Biochemist: The target is a surface-adhesin E family protein from Acinetobacter bereziniae: FNCMKKFIYILGVIVFCSEAAAKSDWLEMGRTDEFNYFINVPSVKNINVYGKPIIQAWIKMEIYNDITKDGLSVGDYSLLLYHINCEDETIGLKSSTDYKSNGKTLGRSLNYTYVEMKDVIPNSIGQGILSYGCAAIEYKNSK

The starting minibinder is: SEMIKMAEEIVEYARDLVKKMKNGSMSKDDVVKKLFDRIKKGVKKFGEDATDEEIDELVAKMIKQFLKQLSQ

Co-folded model of the target and the binder:
């Protein structure tokens, strides 16, 4: 992985942690046309999946621009649980649950027994998940 | 690690600059310029193959994020 980009993501995590107690647990990673994406830095942790060290991280995908007109509104969101392999540079979706802005579940959820790990696409939201997750765990391990 | 230590030093410097901006002793433009110079110096230590244009783009994005987070 590029050391320059690693440094930049580590800077982002440290800035976030220096203010996190007063603001929010969610670090904004980027936006698409409809969704704003966040990573929950406090929840990033090591887990063991059949002997392999895996990073687990919660991602929030929030509607900030309602362009689909599918009965969802600005502020509605999904919570996504991702597995991250920093050595292989892969990520996989473990679970997804949809919510209304008031925090009530919409009853739509996915949970995978087997997590398919995939290479990240450069400059995608998936790159952000990998990079911020790996930076967060490295910073936490340094403390 | 050396990378984390340098990043922590940059963040403390950024926090001090934002404090000066909020109390009026330093303009936003001066804060941006000082942050740009300091972050670029750090990035260059780790990005020897990157062009100046690539580095400048990354640093500018970083400053936007820093100011958004630290000014809230």
């Amino acid at each position: 992985f590029n050391c320059m980009k690693k440094f930049i993501y580590i800077l982002g995590v440290i800035v976030f942690c220096s203010e996190a107690a007063a603001k929010s647990d969610w670090l904004e990673m980027g936006r698409t046309d409809e969704f704003n994406y966040f990573i929950n830095v406090p929840s990033v942790k090591n887990i063991n999946v059949y002997g392999k060290p895996i990073i687990q991280a919660w991602i929030k995908m929030e509607i900030y621009n309602d362009i689909t007109k599918d009965g969802l509104s600005v502020g509605d969101y999904s919570l996504l649980l991702y597995h991250i392999n920093c050595e292989d540079e892969t990520i996989g979706l473990k679970s997804s649950t949809d919510y209304k802005s008031n925090g009530k579940t919409l009853g739509r959820s996915l949970n995978y027994t087997y997590v398919e790990m995939k290479d990240v696409i450069p400059n995608s939201i998936g790159q952000g998940i990998l990079s911020y997750g790996c930076a967060a765990i490295e910073y936490k391990n340094s403390k | 690690s050396e990378m984390i230590k340098m990043a922590e030093e940059i963040v403390e410097y950024a926090r001090d600059l934002v404090k000066k901006m909020k109390n009026g002793s330093m303009s936003k433009d001066d804060v941006v310029k000082k942050l740009f110079d300091r972050i670029k110096k750090g990035v260059k230590k780790f990005g020897e193959d990157a062009t100046d244009e690539e580095i400048d783009e990354l640093v500018a994005k970083m400053i936007k994020q820093f100011l958004k987070q630290l000014s809230q």

Structural biologist: Every structure and outcome here is a computed prediction, untested by experiment.

Biochemist: The first trial puts glutamate in place of the binder's Met6, valine in place of Ile39 and glutamine in place of Glu48. Met6 rests on target Phe7, Ile39 grazes target Leu11, and Glu48 has no steady partner. What happens?

Structural biologist: The predicted effect is positive, and this becomes the incumbent. Contacts at all three positions stay the same and some are lost elsewhere, so they don't explain the gain.

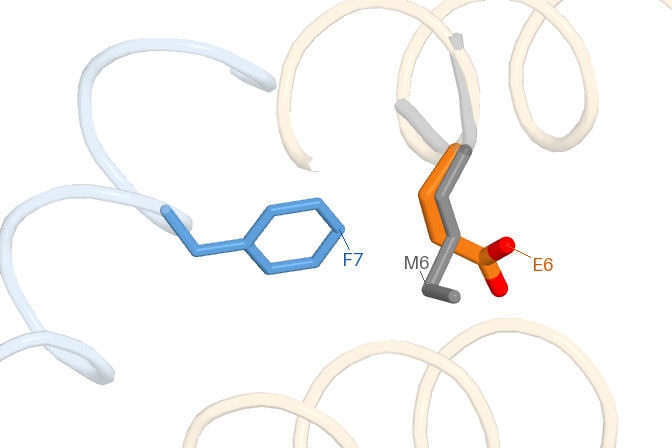
Glutamate in place of Met6 beside target Phe7, with the old side chain gray, the new one orange and the target blue. Dashes in these pictures mark polar contacts in a single prediction; some don't hold up in repeat predictions, and the text doesn't count them.

Biochemist: What about aspartate in place of Glu6, glutamine in place of Glu8 and histidine in place of Phe46? Glu6 touches target Phe7, Glu8 salt-bridges target Lys143, and Phe46 meets target Cys3 and Phe7 while hydrogen-bonding to the Met4 backbone.

Structural biologist: That has a negative predicted effect. The Phe7 contacts survive, but the salt bridge, backbone bond and Cys3 contact disappear. Any of those losses could matter.

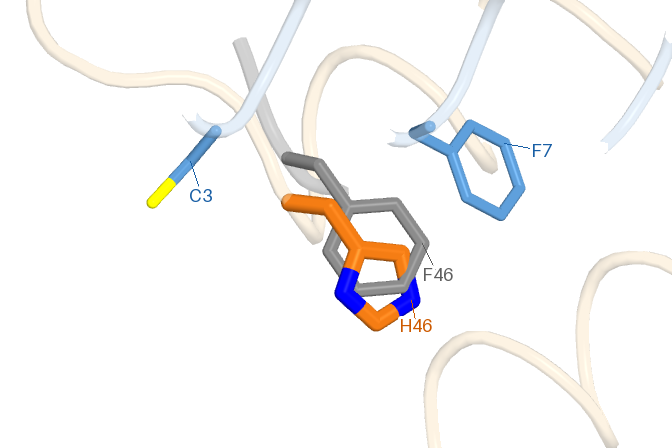
Histidine in place of Phe46, with target Cys3 and Phe7.

Biochemist: And asparagine in place of that same Phe46, with alanine in place of Gly42, which skims target Phe7?

Structural biologist: The predicted effect is strongly negative. Both new residues touch Phe7, but position 46 again loses target Cys3 and Met4. A polar side chain may suit this greasy patch poorly.

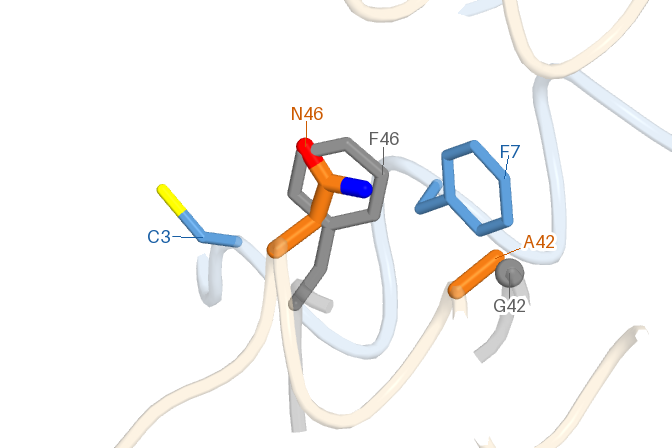
Asparagine in place of Phe46 and alanine in place of Gly42, with target Cys3 and Phe7.

Biochemist: Next, tryptophan goes in place of both Glu8 and Gln69, and phenylalanine in place of Val11. Glu8 and Val11 share target Ile14, Val11 also meets target Val15, and Gln69 makes only glancing contacts.

Structural biologist: The predicted effect is neutral, so the incumbent stays. Trp69 spreads over target Gly12, Val15, Phe16, Ala20 and Leu27, but lost salt bridges to target Lys143 and Glu19 may offset that packing.

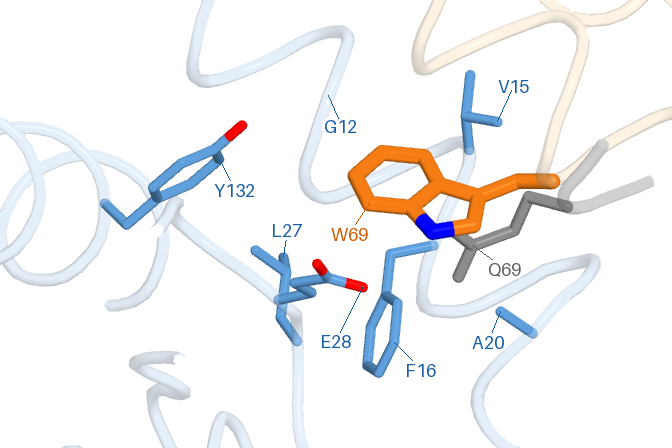
Tryptophan in place of Gln69, with target Gly12, Val15, Phe16, Ala20 and Leu27.

Biochemist: How about tryptophan in place of Met3, valine in place of Ile4 and methionine in place of Phe66? On the target, Met3 touches Cys3, Lys6, Phe7 and Ile10; Ile4 touches Glu138 and Tyr139; and Phe66 touches Leu11 and Val15.

Structural biologist: Here the predicted effect is negative. Trp3 and Met66 keep those partners, while Val4 trades target Glu138 for Ser142. Binder Phe46 loses its backbone bond, which may contribute.

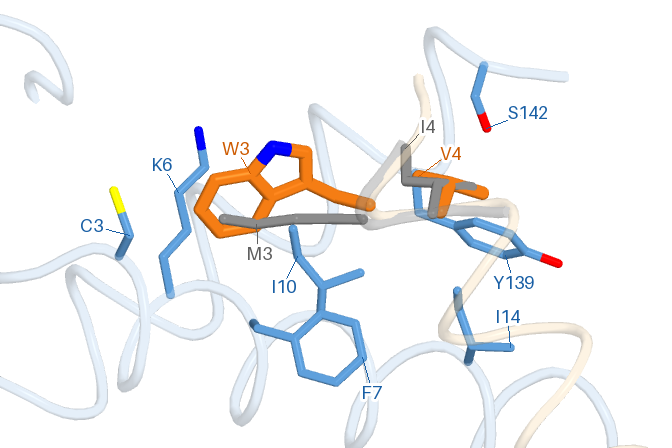
Tryptophan in place of Met3 and valine in place of Ile4, with target Phe7, Ile10, Tyr139 and Ser142.

Biochemist: Binder Ala7 sits against target Phe7 and Leu11. What of isoleucine in its place, asparagine in place of both Ile4 and Val11, and tryptophan in place of Phe46?

Structural biologist: The predicted effect is sharply negative, with no reliable bound arrangement to inspect. Crowding at position 7 and lost hydrophobic surface are both plausible causes.

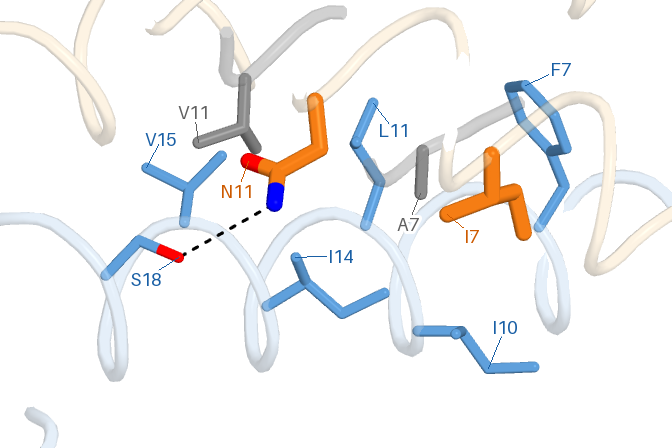
Isoleucine in place of Ala7 and asparagine in place of Val11, with target Phe7, Leu11, Ile14 and Val15.

Biochemist: Consider leucine in place of Val43, threonine in place of Leu58 and arginine in place of Lys61. Val43 meets target Met4 and Phe7, Leu58 meets target Met4 and Ile8, and Lys61 has no lasting contact.

Structural biologist: The predicted effect is negligible, and none is kept. Leu43 adds target Ile8 while Thr58 gives up Met4, perhaps an even trade.

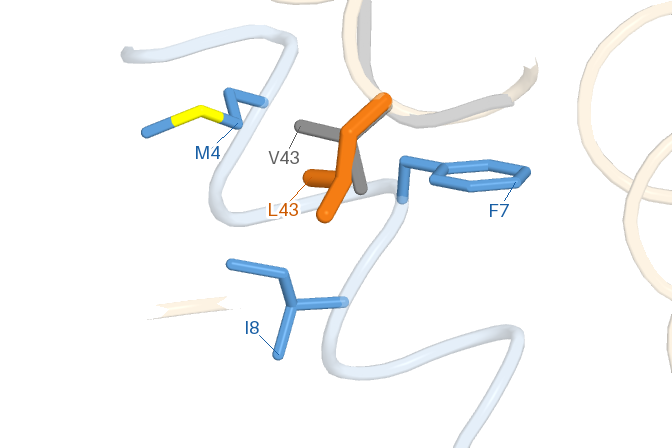
Leucine in place of Val43, with target Met4, Phe7 and Ile8.

Biochemist: And isoleucine in place of both Val43 and Leu58, with phenylalanine in place of Ile4, beside target Glu138 and Tyr139?

Structural biologist: Their predicted effect is negative. Phe4 adds target Ile10 and Ile14, Ile43 gains target Ile8, and Ile58 loses target Met4. The contacts offer no clear explanation.

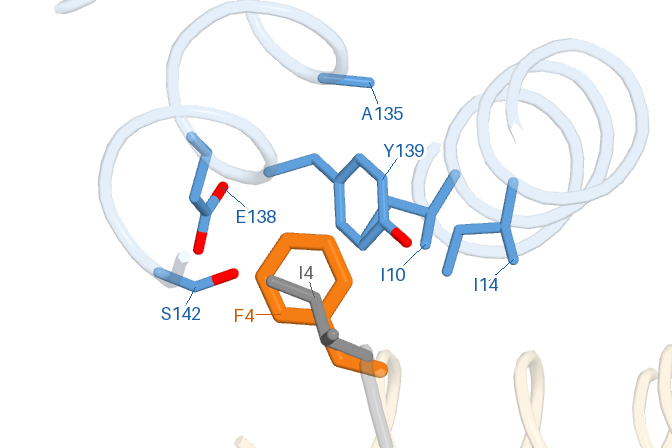
Phenylalanine in place of Ile4, with target Ile10, Ile14, Glu138 and Tyr139.

Biochemist: What about phenylalanine in place of Ala7, plus asparagine in place of Leu70, which leans on target Glu19?

Structural biologist: A large negative effect is predicted, and the binder cannot be placed with confidence. The ring probably cannot fit where a methyl group meets the target helix, though Asn70 may contribute.

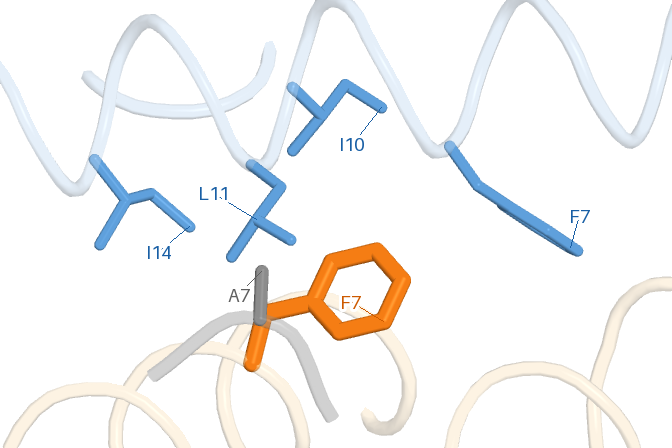
Phenylalanine in place of Ala7, with target Phe7, Ile10, Leu11 and Ile14.

Biochemist: Now isoleucine in place of Val11 and methionine in place of Phe66, both neighbours of target Val15?

Structural biologist: With a neutral predicted effect, the incumbent stands. Ile11 adds target Leu11 and Met66 keeps the existing contacts, suggesting that modest hydrophobic swaps are tolerated.

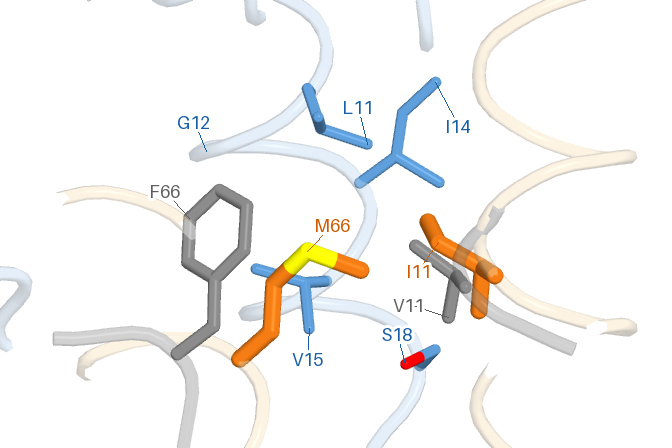
Isoleucine in place of Val11 and methionine in place of Phe66, with target Leu11, Ile14 and Val15.

Biochemist: Along that same target helix, what of valine in place of Ala7 and glutamate in place of Val11?

Structural biologist: The predicted effect is heavily negative. Val7 adds target Ile10 and Ile14, and Glu11 hydrogen-bonds to target Ser18. Crowding, or a charge beside hydrophobic residues, may outweigh those gains.

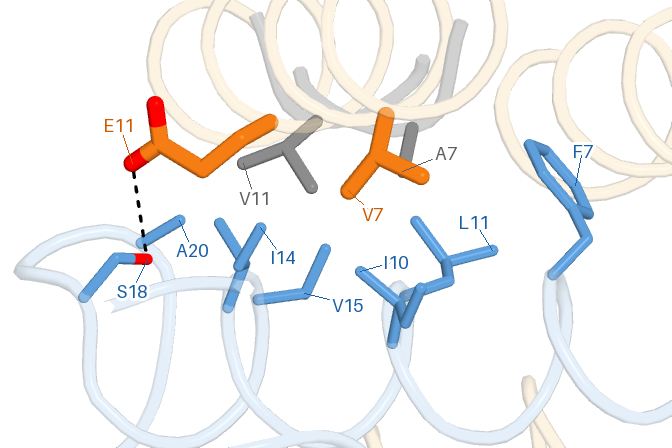
Valine in place of Ala7 and glutamate in place of Val11, with target Ile10, Ile14 and Ser18.

Biochemist: Take alanine in place of Ser1, aspartate in place of Glu8 and leucine in place of Ile10. Ser1 brushes target Glu138, Glu8 pairs with target Lys143, and Ile10 lies against target Phe7 and Leu11.

Structural biologist: The predicted effect is strongly negative, and no trustworthy complex emerges. Aspartate may be too short for the salt bridge, but the mutations cannot be separated.

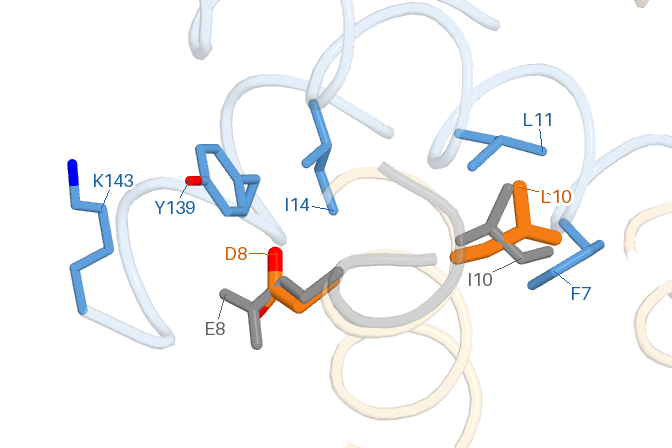
Aspartate in place of Glu8 and leucine in place of Ile10, with target Phe7, Leu11 and Lys143.

Biochemist: Back at the pair touching target Met4, how does leucine in place of Val43 fare with valine in place of Leu58?

Structural biologist: The predicted effect is positive, and both enter the incumbent. The binder shifts: both residues touch target Ile8, Leu43 retains Phe7, and binder Asp49 takes over the backbone bond to Met4. Valine may suit Ile8 better than the more polar threonine, though that earlier trial also changes Lys61.

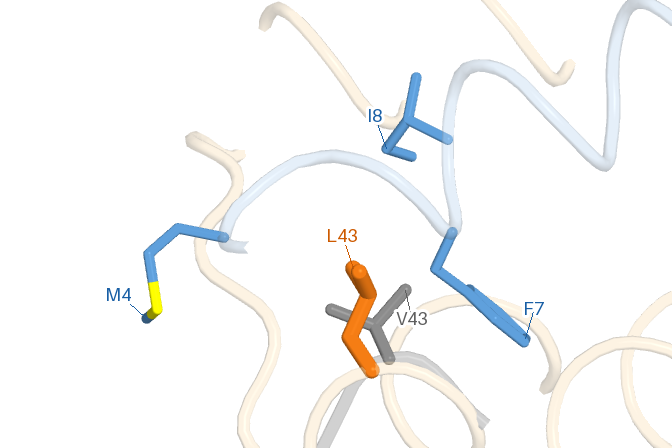
Leucine in place of Val43, with target Met4, Phe7 and Ile8.

Biochemist: Then asparagine in place of that Asp49, and leucine in place of Phe46, which now just grazes target Phe7?

Structural biologist: Together they have a large negative predicted effect. Leu46 meets Phe7 and the backbone bond persists. Binder Glu8 loses target Tyr139 and binder Gln48 loses target Met4, but the size of the drop is unexplained.

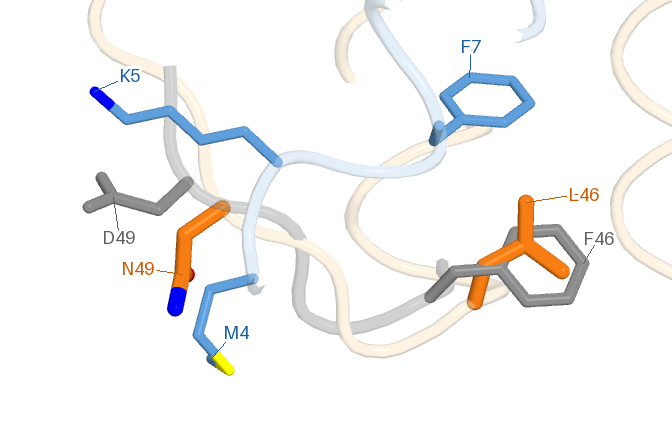
Asparagine in place of Asp49 and leucine in place of Phe46, with target Met4, Lys5 and Phe7.

Biochemist: How about arginine in place of Lys5, valine in place of Ile10, glutamate in place of Asp49 and methionine in place of Phe66? Lys5 lacks a steady partner; the others touch target Phe7 and Leu11, Met4, and Val15, respectively.

Structural biologist: A positive effect is predicted, and all four carry forward. Glu49 keeps the backbone bond and also lies against Met4, perhaps through its extra methylene. Val10 retains its partners, Met66 loosens and Arg5 stays free. No single mutation can take the credit.

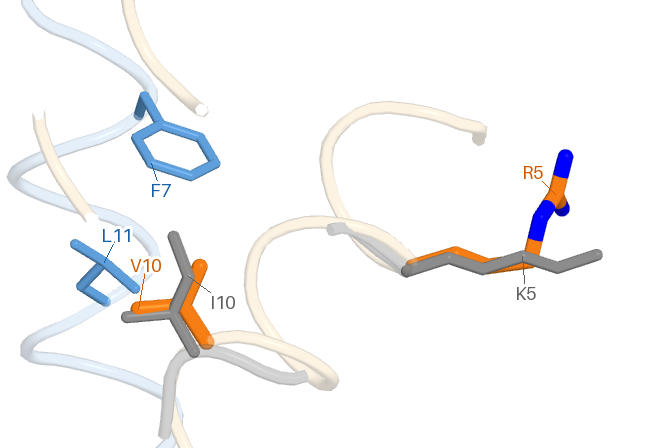
Valine in place of Ile10 and arginine in place of Lys5, with target Phe7 and Leu11.

Biochemist: Next come phenylalanine in place of Ile4, leucine in place of Val39, glutamate in place of Gly42 and glutamine in place of Glu49. Their target neighbours include Tyr139, Leu11, Phe7 and Met4, respectively.

Structural biologist: The predicted effect is sharply negative. The binder moves, Gln49 lets go of Met4, and Glu42 brings a charge against Phe7. Either change could be costly.

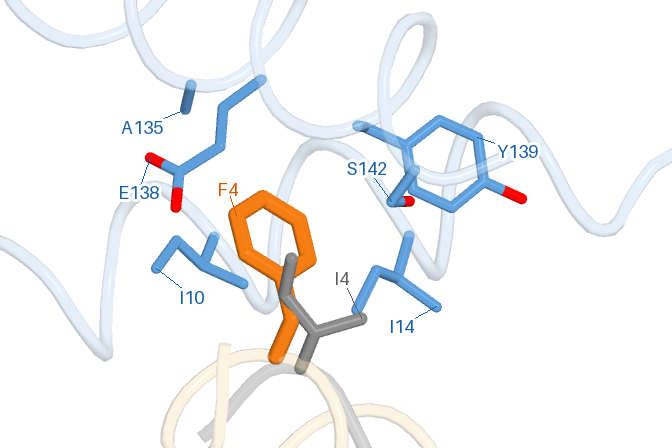
Phenylalanine in place of Ile4, with target Ile10, Ile14, Glu138 and Tyr139.

Biochemist: And leucine in place of both Glu6 and Val11, methionine in place of Ala7 and aspartate in place of Glu54? Glu6 and Ala7 touch target Phe7, Val11 meets target Ile14 and Val15, and Glu54 salt-bridges target Lys5.

Structural biologist: That gives a strongly negative predicted effect. The salt bridge holds and Met7 adds target Leu11 and Ile14, but binder positions 3, 4 and 11 lose packing. Methionine may wedge the helices apart.

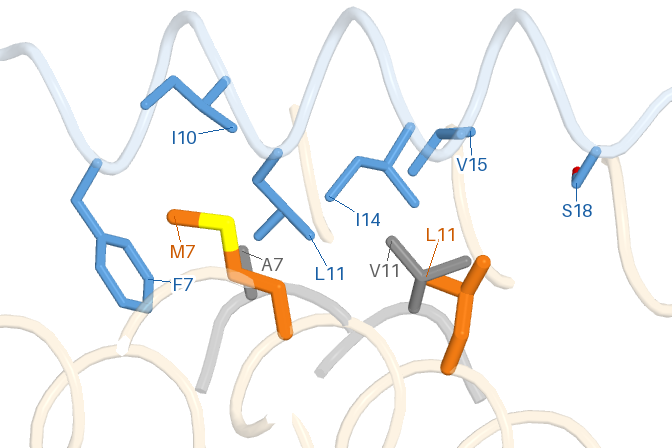
Methionine in place of Ala7 and leucine in place of Val11, with target Phe7, Ile10, Leu11 and Ile14.

Biochemist: Which design is best overall?

Structural biologist: The incumbent from trial fifteen, predicted to be far better than the start, with a confidently modelled interface. It carries Arg5, Glu6, Val10, Val39, Leu43, Gln48, Glu49, Val58 and Met66: SEMIREAEEVVEYARDLVKKMKNGSMSKDDVVKKLFDRVKKGLKKFGQEATDEEIDEVVAKMIKQMLKQLSQ

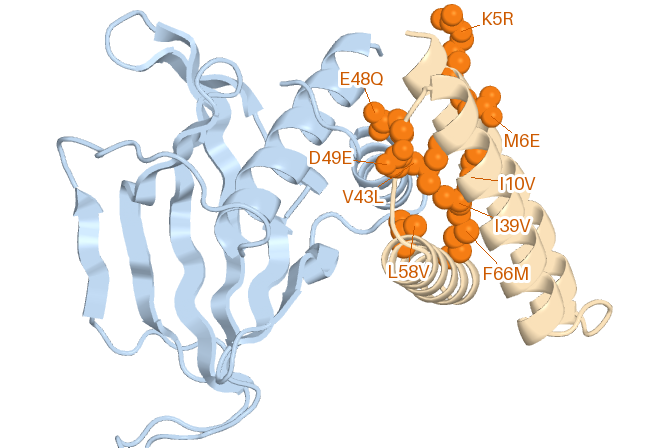
The final complex, with the target pale blue, the binder pale orange and side chains that differ from the start as orange spheres.

Biochemist: So what does this target want?

Structural biologist: The predictions favor hydrophobic cover for target Phe7, Ile8, Ile10, Leu11, Ile14 and Val15, supplied by binder Met3, Ile4, Ala7, Val10, Val11, Val39, Leu43, Val58 and Met62. Around that core, they favor binder Gln48 and Glu49 hydrogen-bonding to the backbone near target Met4, and binder Glu8, Glu54 and Lys68 pairing with target Lys143, Lys5 and Asp25.

They disfavor enlarging binder Ala7, replacing Phe46, or putting phenylalanine at position 4 or a polar residue at 11, although each warning rests on combined mutations. Overall, they appear to reward close fit more than added bulk.